The target was the ferritin-like metal-binding protein YciE from Flavobacteriaceae.

Target sequence: MNDTKFDKDLEFLKDGPWDELSALTSHWKSDLEFYRDDLRFLHHLTDKYFMWITKQENLDMVKELKQGLFELGTMCTDLLAKVNKHLVQLGRLVENPNEADAGIIKTEHEHLEGEMSQFVKAFRDNRKEVFAITEYVVDSEQLASIMGN

Starting minibinder sequence: MSESIYDRFFDEKEREAGYRYVRAFEILIKGGFDKDELKEVLERFKKRYRFLEDEFEELIKELDK

Predicted complex (target, then binder):
């Protein structure tokens, strides 16, 4: 899509950034809702593997994964609440712009952007660990016959 | 518009994760776990990872066997 970037930039400066920030924040909300689904699945996956594990080392690794998933779930819920609150604030500015609030809301948006980036990185690192440990445990517990070999 | 939003916004790490999710679901299906719950989750992942729609559909069909 060939955006008229200069026209958007000029319109943004004249009317404030609130519609664009609201759209970006809505995308963050949608992303966090997807991550909650991912965390639910990853937690379910670790619970199911727990049923088949007999070696203490493998039990300990899965327990640590579950603790990490719980912590990410807490972070996701907290961040989703902040994002929802931010959307309400942006909605008010879209309807009734207030110059006095602009700097505060912009600073809050930048902070949330950092928190989103930090959460996405932490989630992706944990997911990579879940996949790696799952593969290791499948081999260690000889679960290949369950996978349809 | 020459590319889908999924193609544009999915980076290499998310595409790799999609393939790993397909493999993880295969394990759960072969393990004989709760088929109704797995089907609901598979439908959500199929919607999110549309470039793997065929793979997730095959997994859903396998559940119904």
């Amino acid at each position: 899509m060939n955006d008229t970037k200069f026209d958007k930039d000029l319109e943004f400066l004249k009317d404030g950034p609130w519609d664009e920030l609201s759209a970006l924040t809505s995308h963050w909300k949608s992303d966090l809702e997807f991550y909650r689904d991912d965390l639910r699945f990853l937690h379910h996956l670790t619970d199911k593997y727990f049923m088949w594990i007999t070696k203490q080392e493998n039990l300990d690794m899965v327990k640590e994964l579950k603790q990490g998933l719980f912590e990410l779930g807490t972070m996701c819920t907290d961040l989703l609440a902040k994002v929802n609150k931010h959307l309400v604030q942006l909605g008010r500015l879209v309807e009734n712009p207030n110059e006095a609030d602009a700097g505060i809301i912009k600073t809050e948006h930048e902070h949330l952007e950092g928190e989103m980036s930090q959460f996405v990185k932490a989630f992706r690192d944990n997911r990579k660990e879940v996949f790696a440990i799952t593969e290791y445990v499948v081999d260690s517990e000889q679960l290949a016959s369950i996978m349809g070999n | 518009m020459s590319e889908s939003i999924y193609d544009r916004f999915f980076d290499e790490k998310e595409r790799e994760a999609g393939y790993r999710y397909v493999r993880a679901f295969e394990i759960l299906i072969k393990g004989g776990f709760d088929k109704d719950e797995l089907k609901e989750v598979l439908e959500r992942f199929k919607k999110r990872y549309r470039f793997l729609e065929d793979e997730f559909e095959e997994l859903i069909k396998e559940l119904d066997k």

All structures and binding effects described here were computed, and none was measured.

The first design changed binder glycine 31 to threonine, in helix 2, where the glycine only grazed the target's Trp52. Predicted binding was essentially unchanged, so the starting sequence remained the template, the best design so far and the basis for the next edit. Thr31 made only marginal contact with target Lys48. Elsewhere, binder Phe33 and Phe45 gained packing against target His44 and Phe34, respectively, while binder Arg48 lost its salt bridge to target Asp38. These shifts may have offset one another.

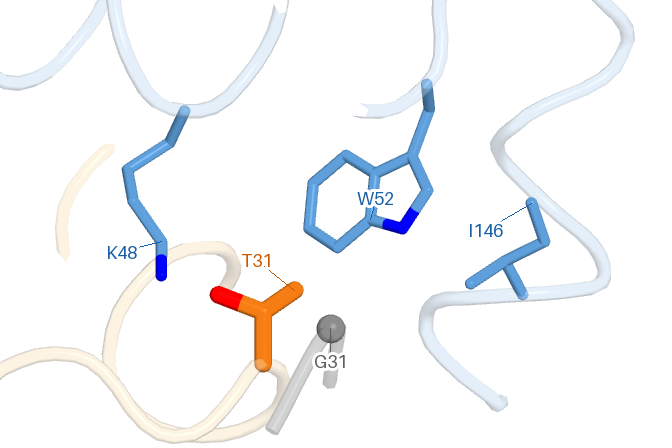
Glycine 31 to threonine, with the old residue in gray, the new one in orange, and target Lys48, Trp52 and Ile146 in blue. Here and below, any dashes link polar atoms that lie close in one sampled model; some don't hold up in repeat predictions, and the text doesn't count them.

In binder helix 3, glutamate 37 to histidine replaced an acid that lightly touched target Arg40 and His44. This design ranked about level with the template and was set aside. The histidine made no lasting contact with the target, and binder Arg44 no longer sat close to the like-charged target Arg40. There was probably little to lose in so faint a contact.

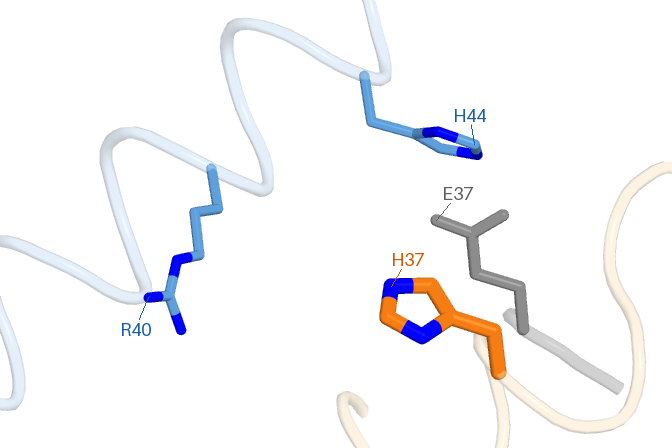
Glutamate 37 to histidine, beside target Arg40 and His44.

Tyrosine 21 to alanine removed a ring from binder helix 2 that lay against target Asp38, Phe41, Arg127 and Phe131. Predicted binding was weaker, and the tyrosine was retained. The variant could not be placed reliably on the target, so its contacts were unknown. A methyl group probably could not fill the space that the ring had occupied among these aromatic and charged side chains.

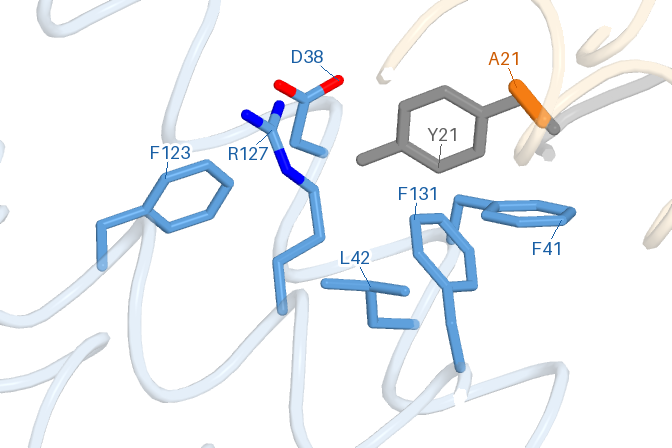
Tyrosine 21 to alanine, overlaid on the template's pose, with target Asp38, Phe41, Leu42, Phe123, Arg127 and Phe131.

One helical turn along, phenylalanine 25 to valine shrank a binder side chain that rested on target Phe41. The ranking hardly moved, and the template stayed as it was. Valine still reached Phe41, which suggested that a smaller hydrophobic group could supply this contact without an aromatic ring.

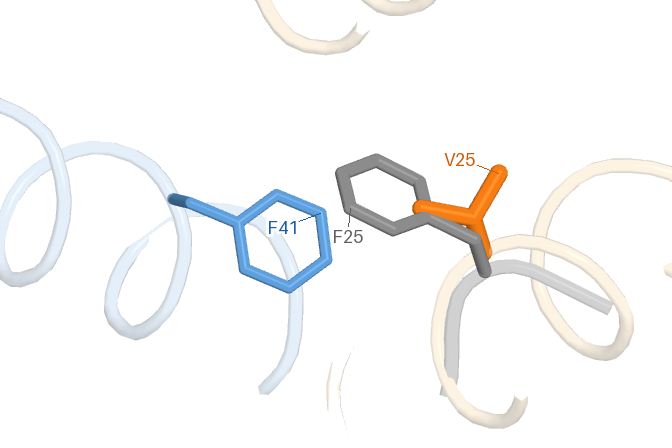
Phenylalanine 25 to valine, next to target Phe41.

Near the start of binder helix 2, glutamate 14 to phenylalanine replaced a residue that lay along target Arg124 and formed salt bridges with it and Arg127. The design ranked worse and was dropped. No dependable model of the complex emerged, but the likely cost was the lost charge pairing, which a neutral ring could not provide.

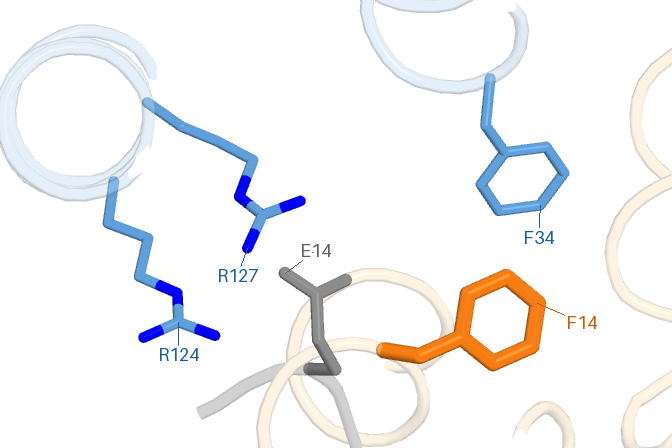
Glutamate 14 to phenylalanine, with target Phe34, Arg124 and Arg127.

Toward the other end of that helix, lysine 30 to tryptophan altered a binder residue that leaned on target Met147. Predicted binding was unchanged, and the edit was not kept. Tryptophan leaned on the same methionine. The hydrocarbon stretch of lysine apparently served this contact about as well as a large ring system did.

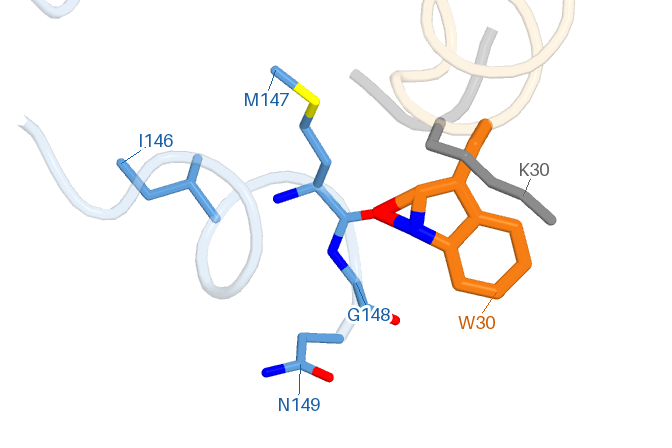
Lysine 30 to tryptophan, near target Ile146, Met147, Gly148 and Asn149.

Alanine 17 to glutamate put an acid in binder helix 2 where a methyl group had nestled against target Arg127. Predicted binding was reduced, so the alanine stayed. The variant's position on the target was uncertain. Although glutamate and arginine attract, a salt bridge needs room and suitable geometry, and the longer side chain may have been too large for this spot.

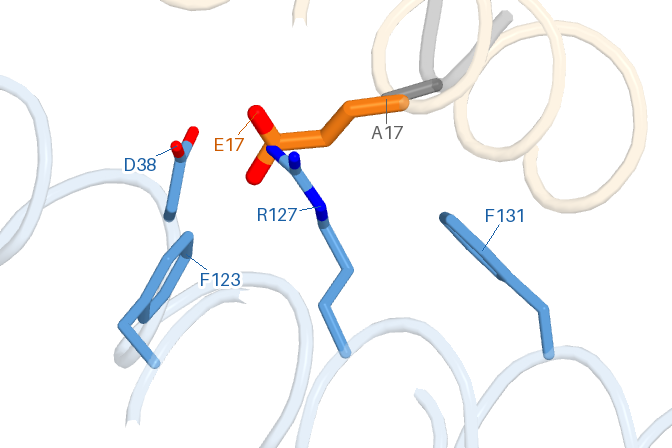
Alanine 17 to glutamate, superimposed on the template's pose, with target Asp38, Phe123, Arg127 and Phe131.

Lysine 13 to glutamate reversed a charge early in binder helix 2, where the lysine skimmed target Arg124 and Arg127. Predicted binding was stronger, and this design became the template. Glu13 lay against target Arg124 and Lys128 and formed salt bridges with them, while binder Phe9 gained packing against target Asp31 and Tyr35. The likely reason was electrostatic: a positive side chain facing a positive patch had given way to a complementary one.

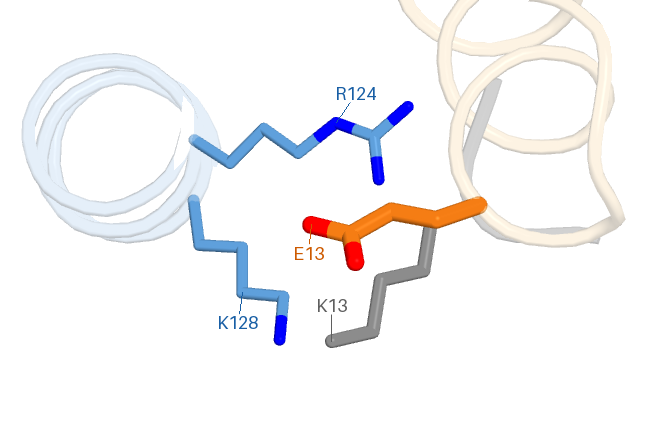
Lysine 13 to glutamate, with target Arg124 and Lys128.

With Glu13 in place, glutamate 14 to arginine reversed the neighboring binder charge, which had been paired with target Arg124 and Arg127. This design ranked far worse and was discarded. It yielded no trustworthy bound arrangement, but arginine presumably both removed the attraction and added repulsion. Together with the phenylalanine variant, it pointed to a need for negative charge at position 14.

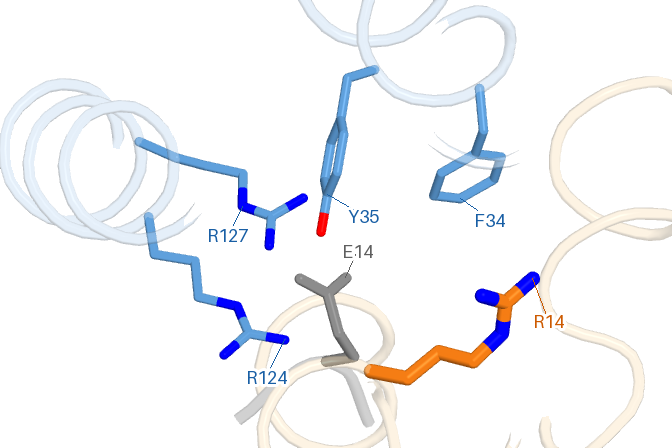
Glutamate 14 to arginine, with target Phe34, Tyr35, Arg124 and Arg127.

In binder helix 1, tyrosine 6 to isoleucine changed a residue that had no consistent contact with the target. Predicted binding stayed about the same, and the template kept its tyrosine. Isoleucine did not engage the target either, although binder Tyr21 lost its packing against target Asp38. Position 6 seemed to lie outside the working interface.

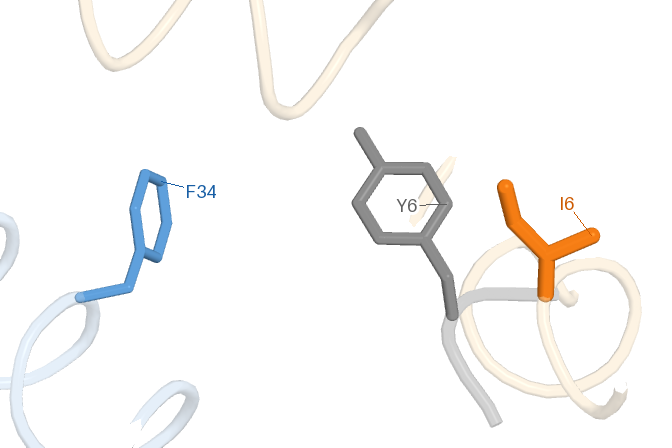
Tyrosine 6 to isoleucine, shown with target Phe34.

Alanine 24 to tyrosine enlarged a residue of binder helix 2 that sat against target Phe41 and Leu45. The design ranked alongside the template and was not carried forward. Tyrosine kept those contacts, reached target Phe131 and Thr134, and hydrogen-bonded to target Glu135, but binder Ile27 lost its packing against target Tyr49. That loss, or the cost of accommodating the ring, may have canceled the gains.

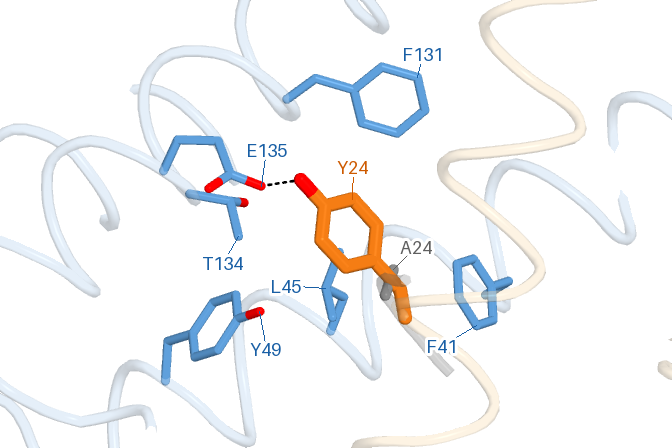
Alanine 24 to tyrosine, among target Phe41, Leu45, Tyr49, Phe131, Thr134 and Glu135.

In the loop after binder helix 1, arginine 8 to proline replaced a residue with no stable partner on the target. There was no appreciable change in predicted binding, and the arginine was retained. The backbone of Pro8 formed a hydrogen bond with target Arg124. Such a bond may be worth little at an exposed edge, where water competes for the same groups.

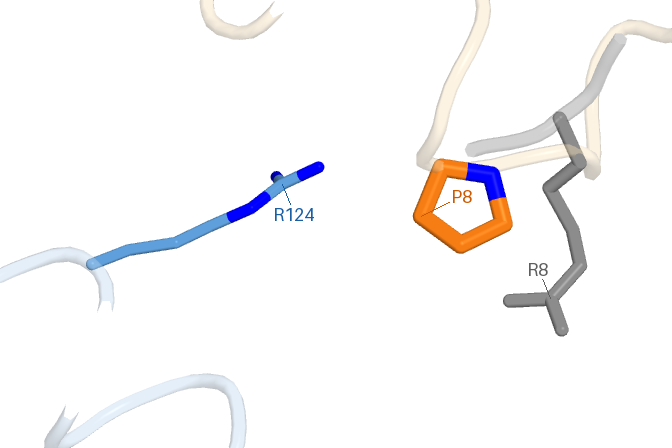
Arginine 8 to proline, with the old binder overlaid on the new pose beside target Arg124.

Arginine 20 to lysine conserved the charge of a residue in binder helix 2 that lay on target Phe131 and made a salt bridge to target Glu135. Predicted binding was unchanged, as was the template. Lysine reproduced these interactions, though binder Phe9 slipped off target Asp31. Either long, positive side chain appeared adequate here.

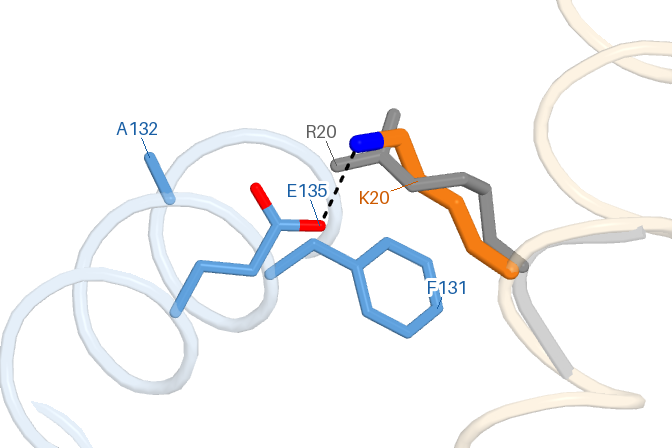
Arginine 20 to lysine, with target Phe131, Ala132 and Glu135.

Valine 41 to leucine lengthened a side chain in binder helix 3 that touched the target's Phe41. Predicted binding improved, and the edit joined Glu13 in the template. Leucine kept that contact and also reached target Asp37. Binder Arg48 gained a salt bridge to target Asp31, while binder Phe9 and Lys30 lost packing against target Tyr35 and Met147, respectively. Leucine probably filled the gap between the helices more fully, although the new salt bridge may also have contributed.

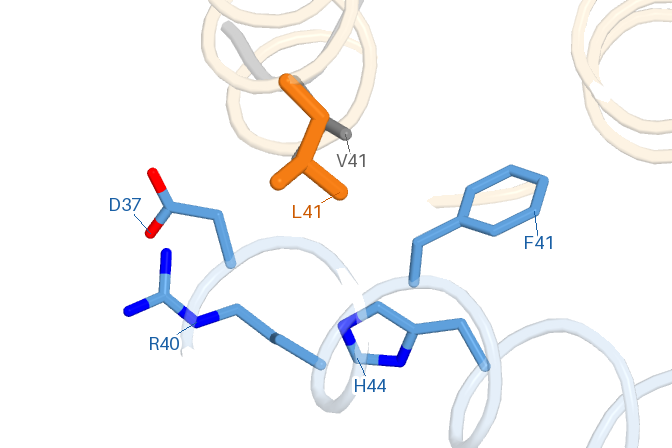
Valine 41 to leucine, facing target Asp37, Arg40, Phe41 and His44.

Also in binder helix 3, arginine 44 to alanine cut back a side chain that packed and formed a salt bridge with target Asp37 but lay close to the positive target Arg40. The design ranked far better and took over as the template. Ala44 only brushed target Phe34 and Asp37, and binder Leu41 now settled against target Arg40. Relief of repulsion, and perhaps of crowding, seemed to outweigh the lost salt bridge.

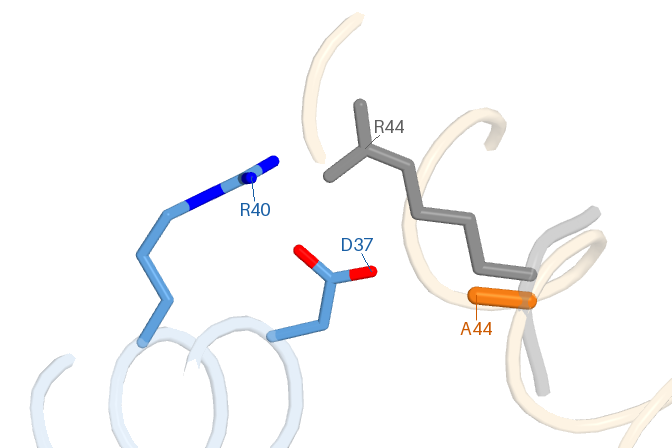
Arginine 44 to alanine, opposite target Asp37 and Arg40.

Phenylalanine 9 to tryptophan enlarged a binder loop residue that, in this template, made only glancing contact with target Arg124. The ranking was much the same, and the edit was left behind. Tryptophan found no regular contact on the target, so its extra surface apparently went unused.

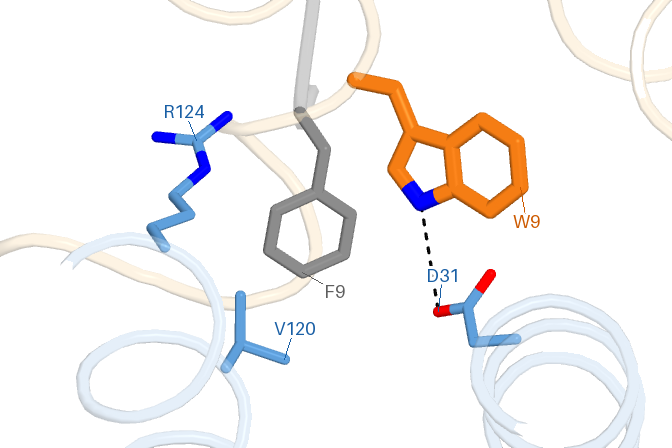
Phenylalanine 9 to tryptophan, with target Asp31, Val120 and Arg124.

Glycine 31 to threonine was then made in the current template, where the binder glycine's backbone hydrogen-bonded to target Lys48. Predicted binding was stronger, and the design became the new template. Thr31 kept the bond and packed against target Trp52, and the backbone of binder Gly32 also bonded to Lys48. Binder Ile27 and Leu28 lost packing against target Tyr49 and His44, respectively. The same edit had been neutral in the starting sequence, so the intervening edits may have positioned this end of helix 2 where threonine could be useful.

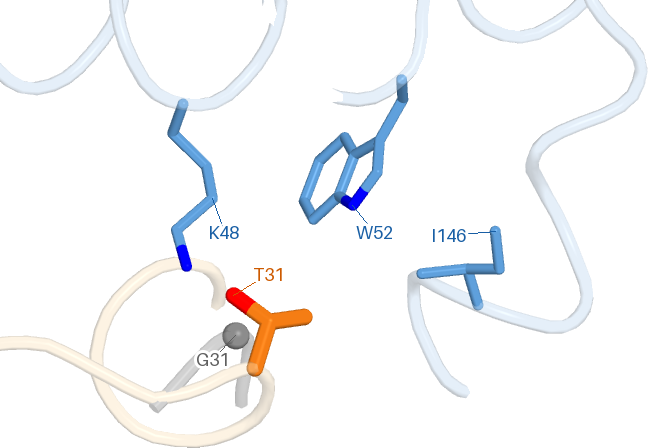
Glycine 31 to threonine in the later template, with target Lys48, Trp52 and Ile146.

Isoleucine 5 to valine shortened a residue in binder helix 1 that just reached target Leu24. Predicted binding was about the same, and the isoleucine stayed. Valine had no persistent target contact, suggesting that the original touch had contributed little.

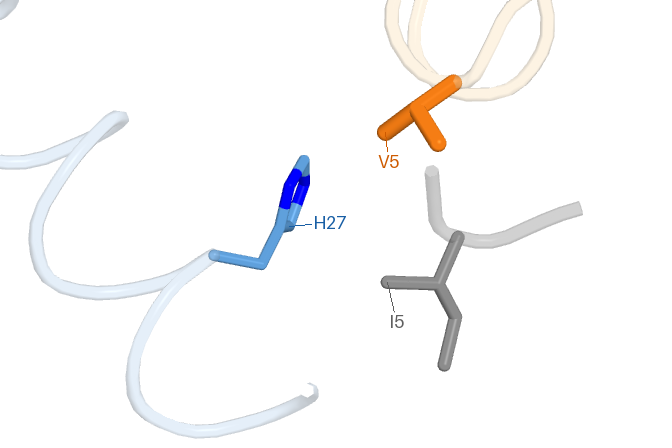
Isoleucine 5 to valine, with the old binder superimposed on the new pose and target His27 shown.

The best design overall combined lysine 13 to glutamate, valine 41 to leucine, arginine 44 to alanine and glycine 31 to threonine. It ranked far better than the start, and its interface was predicted with confidence.

Its sequence was: MSESIYDRFFDEEEREAGYRYVRAFEILIKTGFDKDELKELLEAFKKRYRFLEDEFEELIKELDK

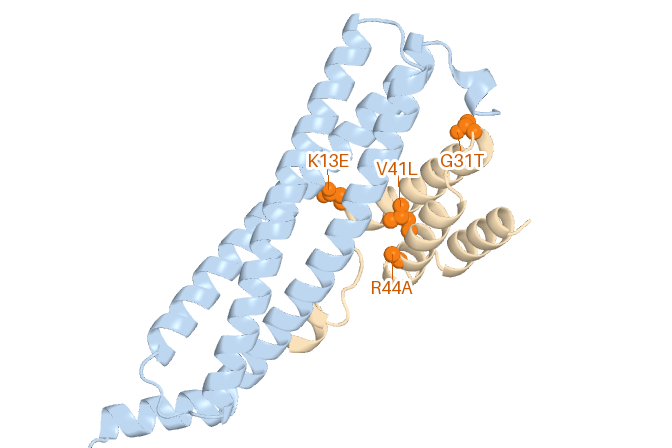
The whole final complex, with the target in pale blue, the binder in pale orange and the side chains that differ from the start as orange spheres.

Taken together, the predictions favored a hydrophobic binder face over target Phe41, Leu45 and Phe131, built from binder Tyr21, Ala24, Phe25, Leu28, Leu41 and Phe45. Position 21 did better with its large ring than with alanine, and position 41 with leucine than with valine, whereas position 24 tolerated tyrosine and position 25 tolerated valine. At the edge, threonine at binder position 31 reached target Trp52, but it helped only in the template that carried the other retained edits.

Around that face, the predictions favored matched charges. Binder Asp11, Glu13 and Glu14 met the target's basic patch of Arg124, Arg127 and Lys128, and either arginine or lysine at binder position 20 paired with target Glu135. Small side chains suited binder positions 17 and 44. The binder choices to avoid, by these predictions, were stripping the ring from position 21, giving up the acid at 13 or 14, placing glutamate at 17, and setting an arginine at 44 beside the target's Arg40.